# Reading a Binder Interface, One Substitution at a Time

The surface that this binder covers has two characters. One part is oily and aromatic, rich in tryptophan and phenylalanine; the other is studded with acidic side chains. It belongs to a ParB/Sulfiredoxin domain-containing protein from Streptomyces, and the binder is a 65-residue minibinder. Every complex and every outcome here is the output of a structure prediction model; no assay has measured any of them.

Target sequence: MNNQRTMSLAKLLREFAPVEQLQTPGHSWDTEAAWLKTNHPRRLARVRRSIERLGIEDPIQLCYGHPDCGTERHVVDGHHRIVIARDLGIKRLPVGDAWAPGADWFMGASDQLGDDPEEATP

Starting binder sequence: MSKDIQKLKYLLKLAMRMIEHGKEGSDYFKQIVKRIIKLLKKINSKDLSYNAKKYAKEVLDEVKQ

Here is the predicted structure of the unmutated complex.
């Protein structure tokens, strides 16, 4: 049977913060969406096209709290996918625990890792 | 050791996003960099991917400015 966990977008947005909120009180998903649309327009467009063609392939990587690195529940990887999912009306997203053994969300893991530093192409 | 590498990857990703947001002067960023340095001393460089080494250098170079 399919082992991929999913979460409703509504629950994700309610219960998990964008990572920038850890440093910026009041930074919301609306603020994050606006920031990405201004600063990563080409990456958002690329991620959108991928999702429209293939669906969301890579799970949103969540932190449920981790004593060494971050105690608040937040998104580790997947900000572009979340913003696109909301724009497209996608109601459920695949999710994973960023701290689970074998979790792979670092630079170069997949084409939908839109949170990587610097966009790969203009 | 894989737990240390996972912590390092998380901190590098967070640091790079903070640099993108112009937060490299904050106390929190400086705290993150100190933890990155501590982990780099523990981790055998042979166990780090090319990208992990690249971003570690980029983060450390930013602090020197």
């Amino acid at each position: 049977m399919n082992n991929q966990r999913t979460m409703s977008l509504a629950k994700l947005l309610r219960e998990f913060a964008p990572v920038e909120q850890l440093q910026t009180p009041g930074h919301s998903w609306d603020t994050e969406a606006a920031w990405l649309k201004t600063n990563h327009p080409r990456r958002l467009a690329r991620v959108r096209r991928s999702i429209e063609r293939l669906g969301i392939e890579d799970p949103i990587q969540l932190c449920y709290g981790h004593p060494d690195c971050g105690t608040e529940r937040h998104v580790v990887d997947g900000h572009h996918r979340i913003v696109i999912a909301r724009d497209l009306g996608i109601k459920r997203l695949p999710v994973g625990d960023a701290w689970a053994p074998g979790a792979d969300w670092f630079m170069g893991a997949s084409d939908q890792l839109g949170d990587d530093p610097e966009e790969a192409t203009p | 050791m894989s737990k240390d590498i996972q912590k390092l990857k998380y901190l590098l990703k967070l640091a790079m996003r903070m640099i993108e947001h112009g937060k490299e002067g904050s106390d929190y960023f400086k705290q993150i960099v100190k933890r990155i340095i501590k982990l780099l001393k523990k981790i055998n460089s042979k166990d780090l991917s090319y990208n992990a080494k690249k971003y570690a250098k980029e983060v450390l170079d930013e602090v020197k400015q």

On the target, Trp99, Trp105 and Phe106 supply most of the aromatic surface, while Asp68, Asp77 and Glu32 supply negative charge. The binder meets them mainly through helix 1, with smaller contributions from helices 2 and 3. Below, "the parent sequence" means the best design so far, and each variant is made from it and compared with it.

## 1. Substitutions at Leu11, Leu12 and Met16

Is binding to the target predicted to be enhanced by the p.Leu11Tyr, p.Leu12Ala, p.Met16Ser variant?

Prediction: No, it is strongly diminished, and the parent sequence stays. In helix 1, binder Tyr11 gains contact with target Asp68, including a hydrogen bond to its backbone, where Leu11 has no steady contact. Binder Leu12, however, rests against target Phe106, and Ala12 does not. Ser16 also gives up a slight contact with target Pro117. Probably Ala is too small to cover Phe106, though the three changes are not separated.

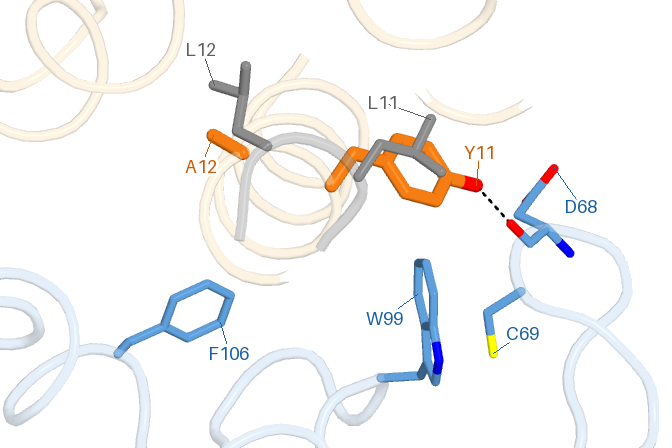
Close-up of p.Leu11Tyr and p.Leu12Ala, with the old side chains gray, the new ones orange and target residues Asp68, Cys69, Trp99 and Phe106 blue. Only one of the repeated predictions is pictured each time, with dashes for its possible hydrogen bonds; the text goes by what most predictions agree on, which may be fewer bonds.

## 2. Substitutions at Lys7, Tyr10 and Asn51

True or false: the p.Lys7Glu, p.Tyr10Met, p.Asn51Gln variant is predicted to bind the target less tightly than the parent sequence does.

Prediction: True, and by a large margin; the parent sequence is kept. In it, binder Lys7 forms a salt bridge with target Asp68, and binder Tyr10 lies among target Cys69, Val76, Trp99 and Trp105 while hydrogen bonding to His74. Asn51, in helix 3, makes only slight contact. The model gives no trustworthy complex for the variant, so its new contacts cannot be read. One likely problem is Glu7, which would bring negative charge towards Asp68.

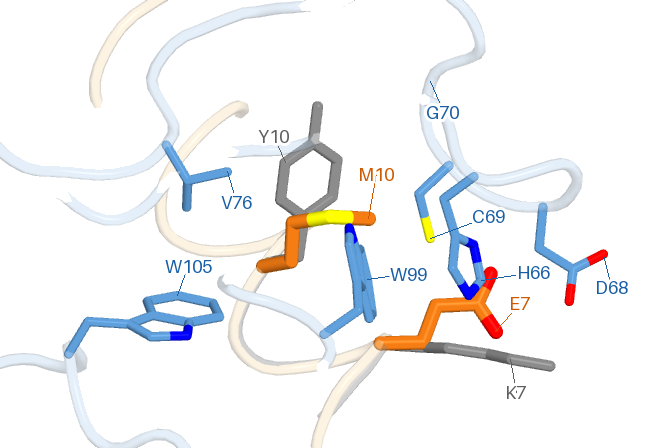
Close-up of p.Tyr10Met and p.Lys7Glu, the variant laid onto the earlier design's pose, with target residues including Asp68, Cys69, Val76, Trp99 and Trp105.

## 3. Substitutions at Tyr10 and Glu20

What does p.Tyr10Met with p.Glu20Ala do to predicted affinity for the target?

Prediction: It lowers it greatly, so the parent sequence does not change. Binder Tyr10 holds the aromatic contacts just described, and binder Glu20, further along helix 1, sits against target Trp35 and hydrogen bonds to His40. Again the variant has no dependable modelled complex. Met is oily but lacks the ring and hydroxyl of Tyr, and Ala cannot hydrogen bond through its side chain; either loss may matter.

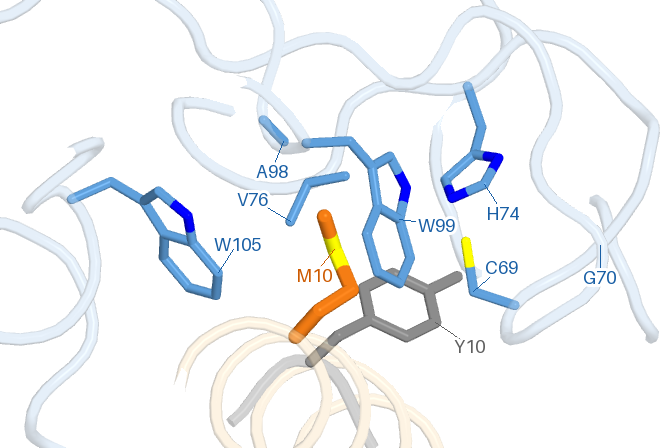
Close-up of p.Tyr10Met, with target residues including Cys69, His74, Val76, Trp99 and Trp105.

## 4. Substitutions at Gln6, His21 and Tyr28

Is binding to the target predicted to be enhanced by the p.Gln6Met, p.His21Arg, p.Tyr28Ile variant?

Prediction: Yes, enhanced, and this variant becomes the parent sequence. Binder Met6 keeps contact with target Trp99 but loses Gln6's contact with Trp105 and its hydrogen bonds to the backbone of Ala98 and Ala103. Binder Arg21 stays against target Trp35 and adds salt bridges with target Glu20 and Glu32. In helix 2, Ile28 still touches target Gln23, as Tyr28 does. The positive charge of Arg21 beside two acids is a plausible source of the gain, but the three substitutions arrive together.

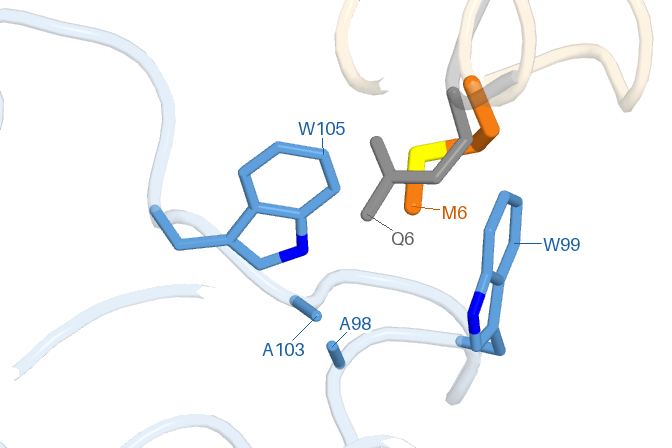
Close-up of p.Gln6Met, with target residues Ala98, Trp99, Ala103 and Trp105.

## 5. Substitutions at Leu11 and Lys54

True or false: the p.Leu11His, p.Lys54Phe variant is predicted to bind the target less tightly than the parent sequence does.

Prediction: False; it is expected to bind more tightly, and it becomes the new parent sequence. Binder His11 now lies against target Cys69, where Leu11 has no steady contact. Position 54, in helix 3, touches nothing on the target before or after. Elsewhere, binder Arg35 loses its hydrogen bond to the backbone of target Asp68. The new His11 contact may help, but the contacts do not settle how the two substitutions share the gain.

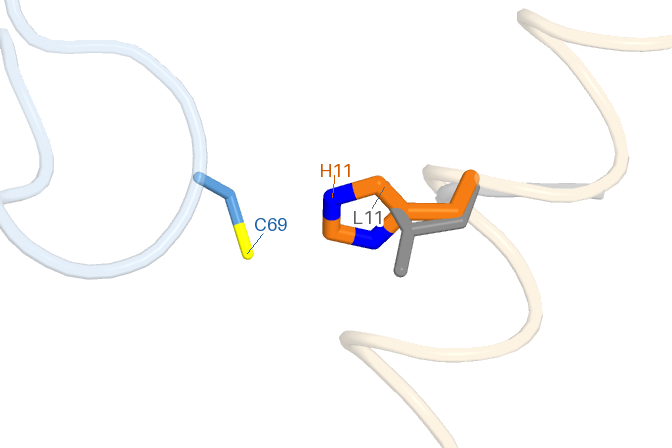
Close-up of p.Leu11His, with target residue Cys69.

## 6. Substitution at Arg17

What does p.Arg17Lys do to predicted affinity for the target?

Prediction: It leaves it essentially unchanged, and the parent sequence is retained. Binder Arg17 rests against target Val19 and forms a salt bridge with target Glu32. Lys17 keeps the Val19 contact but not the salt bridge. Since Lys is still positively charged, it probably remains compatible with this acidic neighbourhood.

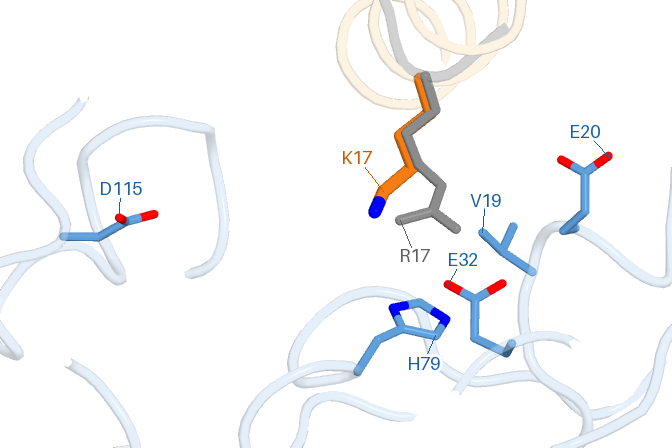
Close-up of p.Arg17Lys, with target residues Val19, Glu20, Glu32, His79 and Asp115.

## 7. Substitutions at Lys9 and Leu14

Is binding to the target predicted to be enhanced by the p.Lys9Tyr, p.Leu14His variant?

Prediction: No, it is strongly diminished, and the parent sequence stands. Binder Lys9 lies along target Trp105 and Phe106, while binder Leu14 only grazes target Val19 and Gln23. With no reliable complex for the variant, the fate of these contacts is unknown, and they do not show which substitution does the harm.

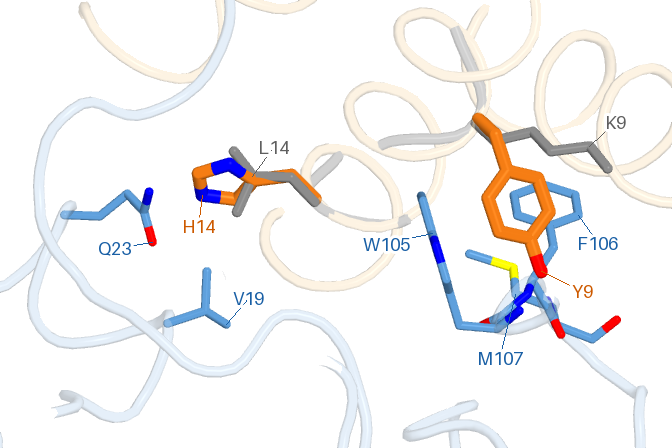
Close-up of p.Lys9Tyr and p.Leu14His, the variant laid onto the earlier design's pose, with target residues Val19, Gln23, Trp105, Phe106 and Met107.

## 8. Substitutions at Arg17 and Ile28

True or false: the p.Arg17Lys, p.Ile28Val variant is predicted to bind the target less tightly than the parent sequence does.

Prediction: False; binding is expected to be roughly equal, and the parent sequence remains in place. Binder Lys17 again touches target Val19, this time with a salt bridge to target Asp115 in place of the one Arg17 makes with Glu32. Val28 has only a faint contact with target Gln23, weaker than Ile28's. The retained positive charge at 17 probably helps this pair to be tolerated.

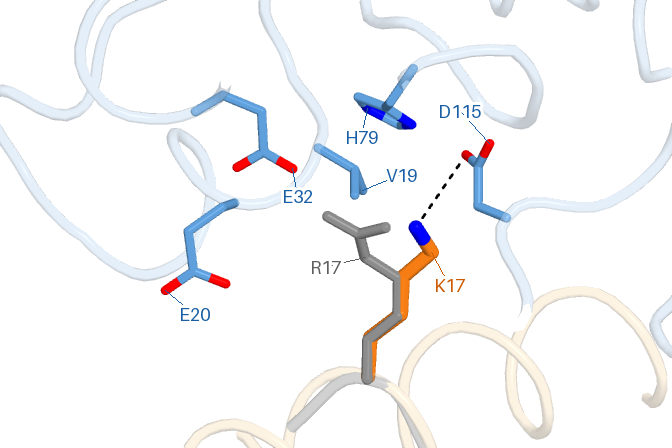
Close-up of p.Arg17Lys, with target residues Val19, Glu20, Glu32, His79 and Asp115.

## 9. Substitutions at Arg17, Ile32 and Asn51

What does p.Arg17Asp with p.Ile32Thr and p.Asn51Lys do to predicted affinity for the target?

Prediction: It lowers it greatly, so the parent sequence carries on. Binder Asp17 loses both the Val19 contact and the Glu32 salt bridge, and sits near target Glu20. Binder Lys51 trades contact with target Phe106 for a hydrogen bond to the backbone of Met107 and a salt bridge with Asp115. Position 32 has no steady contact either way. Repulsion between Asp17 and Glu20 is a likely cost, one that Lys51's new contacts do not make up for.

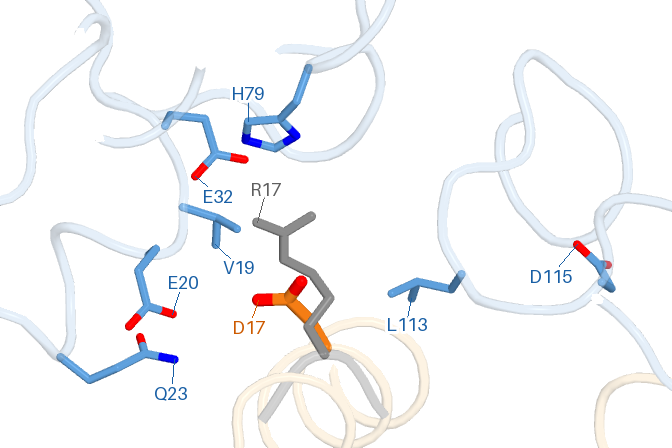
Close-up of p.Arg17Asp, with target residues including Val19, Glu20, Glu32 and Asp115.

## 10. Substitution at Tyr10

Is binding to the target predicted to be enhanced by the p.Tyr10His variant?

Prediction: No, it is strongly diminished, and the parent sequence is kept. Binder Tyr10 touches target Cys69, His74, Val76, Trp99 and Trp105, with hydrogen bonds to His74 and to the backbone of Cys69. The variant yields no complex that can be trusted. Here the substitution stands alone, so the loss belongs to position 10. His is aromatic, but it is smaller than Tyr and has no hydroxyl, which probably leaves this site poorly filled.

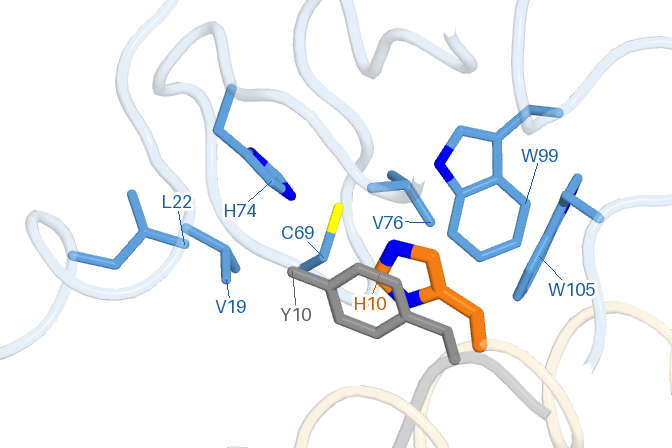
Close-up of p.Tyr10His, with target residues including Cys69, His74, Val76, Trp99 and Trp105.

## 11. Substitutions at Lys7 and Leu12

True or false: the p.Lys7Ala, p.Leu12Ile variant is predicted to bind the target less tightly than the parent sequence does.

Prediction: False; binding is expected to be about equal, and the parent sequence is unchanged. Binder Ala7 still touches target Asp68 but loses the salt bridge and the contact with Cys69. Binder Ile12 keeps its place against target Phe106. Binder His11 meanwhile gains contact with Asp68, including a hydrogen bond to its backbone, which may offset what Lys7 gave.

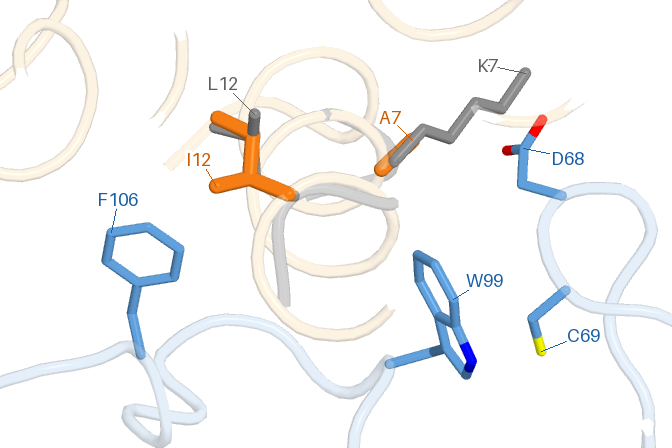
Close-up of p.Lys7Ala and p.Leu12Ile, with target residues Asp68, Cys69, Trp99 and Phe106.

## 12. Substitutions at Leu12, Glu20 and Tyr55

What does p.Leu12Arg with p.Glu20Lys and p.Tyr55Trp do to predicted affinity for the target?

Prediction: It lowers it greatly, and the parent sequence holds its place. The modelled binder shifts on the target, and all three new side chains are left without steady contact. Gone are Leu12 against target Phe106, Glu20 with Trp35 and His40, and Tyr55 against Phe106 and Met107. Binder Lys9 and Lys13 also lose contact with Trp105. Charged Arg12 is probably a poor replacement for an oily side chain facing Phe106, though its share of the loss is not isolated.

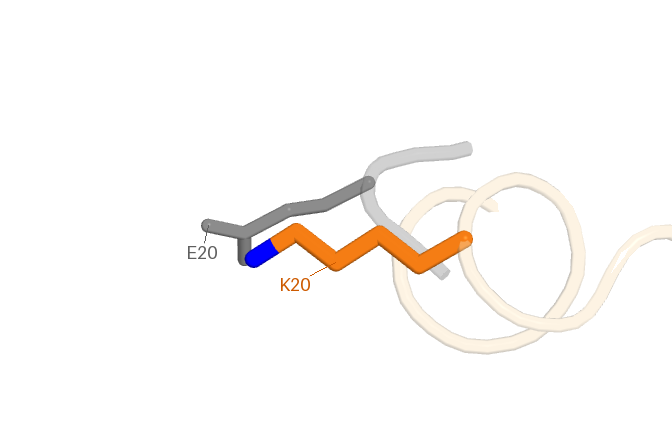
Close-up of p.Glu20Lys, the old binder laid onto the new pose, with no target residue close enough to be drawn.

## 13. Substitutions at Lys9, Leu14 and Asn51

Is binding to the target predicted to be enhanced by the p.Lys9Tyr, p.Leu14Ile, p.Asn51Lys variant?

Prediction: No, it is strongly diminished, and the parent sequence stays. The contacts at stake are binder Lys9 with target Trp105 and Phe106, Leu14's slight touch on Val19 and Gln23, and Asn51 against Phe106. No dependable complex emerges. This is the second failed combination containing Tyr9, which casts suspicion on it without proving the case.

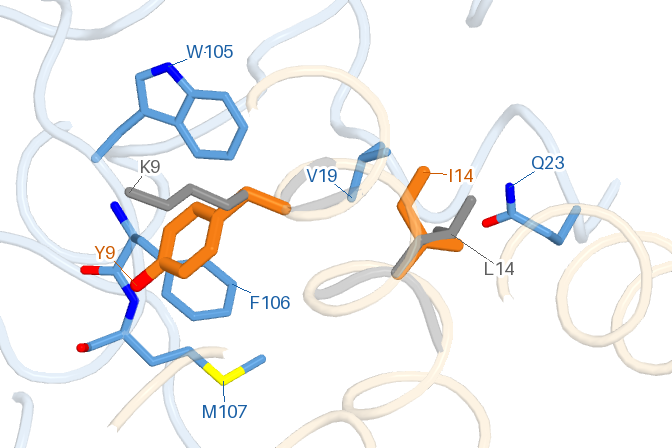
Close-up of p.Lys9Tyr and p.Leu14Ile, the variant laid onto the earlier design's pose, with target residues Val19, Gln23, Trp105, Phe106 and Met107.

## 14. Substitution at Lys13

True or false: the p.Lys13Leu variant is predicted to bind the target less tightly than the parent sequence does.

Prediction: True, it is expected to bind less tightly, and the parent sequence is not replaced. Binder Lys13 forms a salt bridge with target Asp77 and touches Trp105 and Met107. Leu13 touches Val76 instead, while binder Lys7 gains contact with target Trp99. Uncharged Leu cannot pair with Asp77, which likely explains the drop.

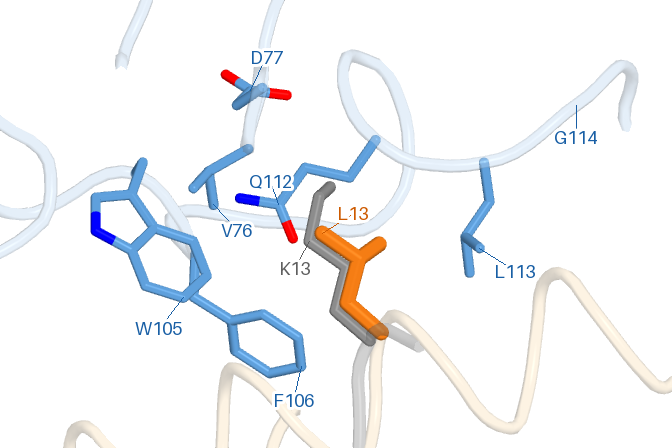
Close-up of p.Lys13Leu, with target residues including Val76, Asp77, Trp105 and Phe106.

## 15. Substitutions at Met6, His11 and Lys13

What does p.Met6Leu with p.His11Glu and p.Lys13Leu do to predicted affinity for the target?

Prediction: It lowers it greatly, so the parent sequence persists. Binder Leu6 keeps target Trp99 and adds Ala103, but Glu11 loses Cys69, and Leu13 again swaps the Asp77 salt bridge for contact with Val76. Binder Leu12 and Met16 also lose their contacts with Phe106 and Met107, while Tyr55 gains Leu113. The missing charge pair at 13 probably accounts for part of the loss; the rest cannot be divided between positions 6 and 11.

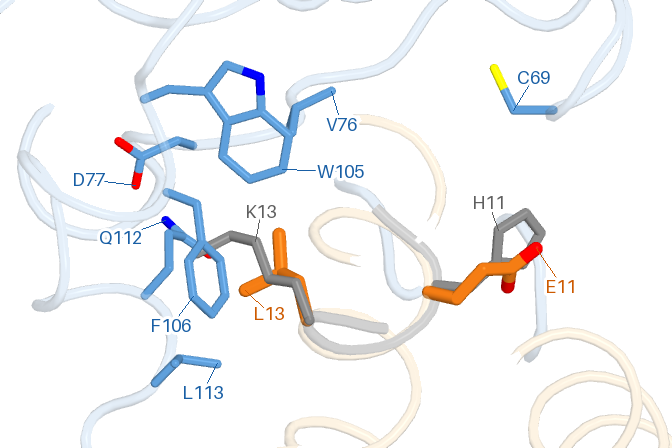
Close-up of p.Lys13Leu and p.His11Glu, with target residues including Cys69, Val76, Asp77 and Trp105.

## 16. Substitution at Arg17

Is binding to the target predicted to be enhanced by the p.Arg17Asp variant?

Prediction: No, diminished, and the parent sequence remains. Binder Asp17 keeps only a trace of the contact with target Val19 and loses the salt bridge with Glu32. With no other substitution present, the loss belongs to position 17. Negative charge is probably unwelcome beside the target's acids, whereas Lys is tolerated here.

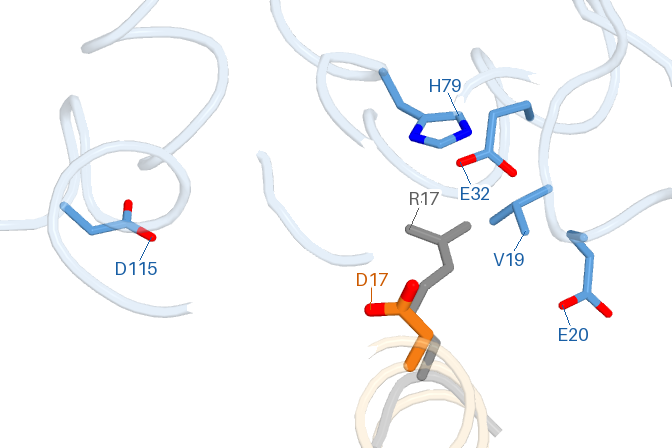
Close-up of p.Arg17Asp, with target residues Val19, Glu20, Glu32, His79 and Asp115.

## 17. Substitution at Lys13

True or false: the p.Lys13Arg variant is predicted to bind the target less tightly than the parent sequence does.

Prediction: False; it is expected to bind more tightly, and it becomes the parent sequence. Binder Arg13 keeps the salt bridge with target Asp77 and the contact with Trp105, loses Met107, and adds hydrogen bonds to the backbone of Val76, Trp105 and Phe106. Binder Met16 also gains contact with target Leu113. Arg keeps the positive charge and has more hydrogen-bonding capacity than Lys, a likely reason for the gain.

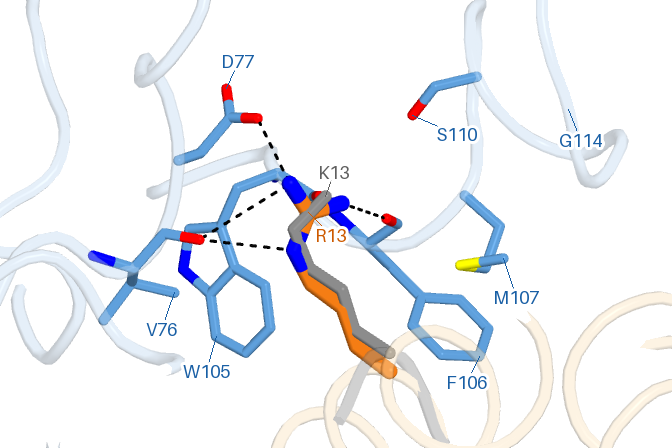
Close-up of p.Lys13Arg, with target residues including Val76, Asp77, Trp105, Phe106 and Met107.

## 18. Substitutions at Lys7 and Met18

What does p.Lys7Glu with p.Met18Phe do to predicted affinity for the target?

Prediction: It lowers it greatly, and the parent sequence is retained. Binder Glu7 finds target His66 and Trp99, but its negative charge lies close to Asp68, where Lys7 has a salt bridge. Phe18 still touches target Gln23, as Met18 does. Binder Arg13 loses its hydrogen bond to the backbone of Trp105, and Glu20 loses one to the backbone of Gly114. Repulsion at Asp68 is the likeliest single cause, though Phe18 is not cleared.

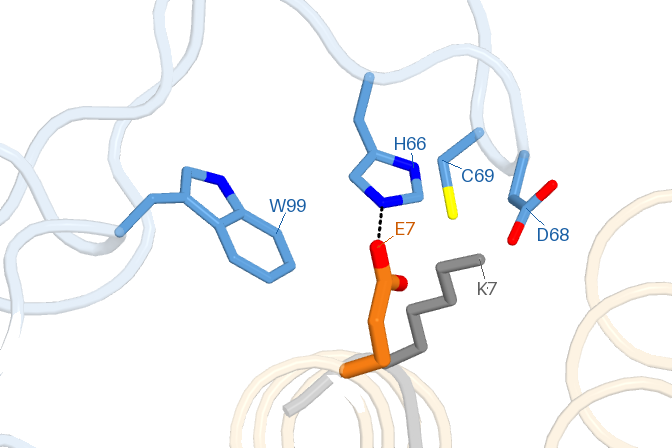
Close-up of p.Lys7Glu, with target residues His66, Asp68, Cys69 and Trp99.

## The best design

The overall best is the p.Lys13Arg variant, which also carries Met6, His11, Arg21, Ile28 and Phe54 from earlier rounds. It is predicted to bind far better than the starting design, and its modelled interface is confident.

Final binder sequence: MSKDIMKLKYHLRLAMRMIERGKEGSDIFKQIVKRIIKLLKKINSKDLSYNAKFYAKEVLDEVKQ

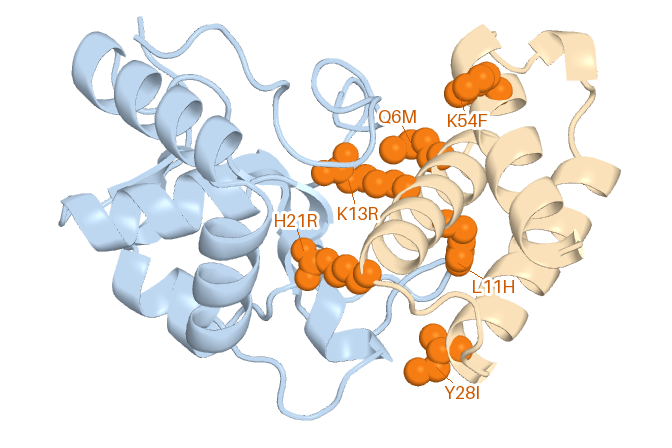
The whole final complex, with the target pale blue, the binder pale orange and the side chains that differ from the start shown as orange spheres.

## What this target wants from a binder

The predictions favor a helix 1 that matches both characters of the surface. For the aromatic part, position 10 calls for Tyr: His alone fails badly, and Met fails in both combinations that contain it. Position 12 suits an oily side chain large enough to reach target Phe106; Leu and Ile serve, while Ala and Arg appear only in losing combinations. Lys9 is best left alone, since both combinations with Tyr there fail.

For the acidic part, position 13 wants positive charge, with Arg preferred to Lys and Leu worse than either. Position 17 accepts Arg or Lys but not Asp. Arg21 comes with a gain and pairs with target Glu20 and Glu32, though it arrived alongside other changes. At position 7, Ala is tolerated together with Ile12, but Glu sits in two failed combinations, so negative charge near Asp68 looks unwise.

Binder Glu20 is the exception: an acid that meets target Trp35 and His40, and whose replacements occur only in failed combinations. Met6 and His11 belong to improved variants without being credited individually, and Phe54 touches nothing on the target, so its part in the gain remains unexplained.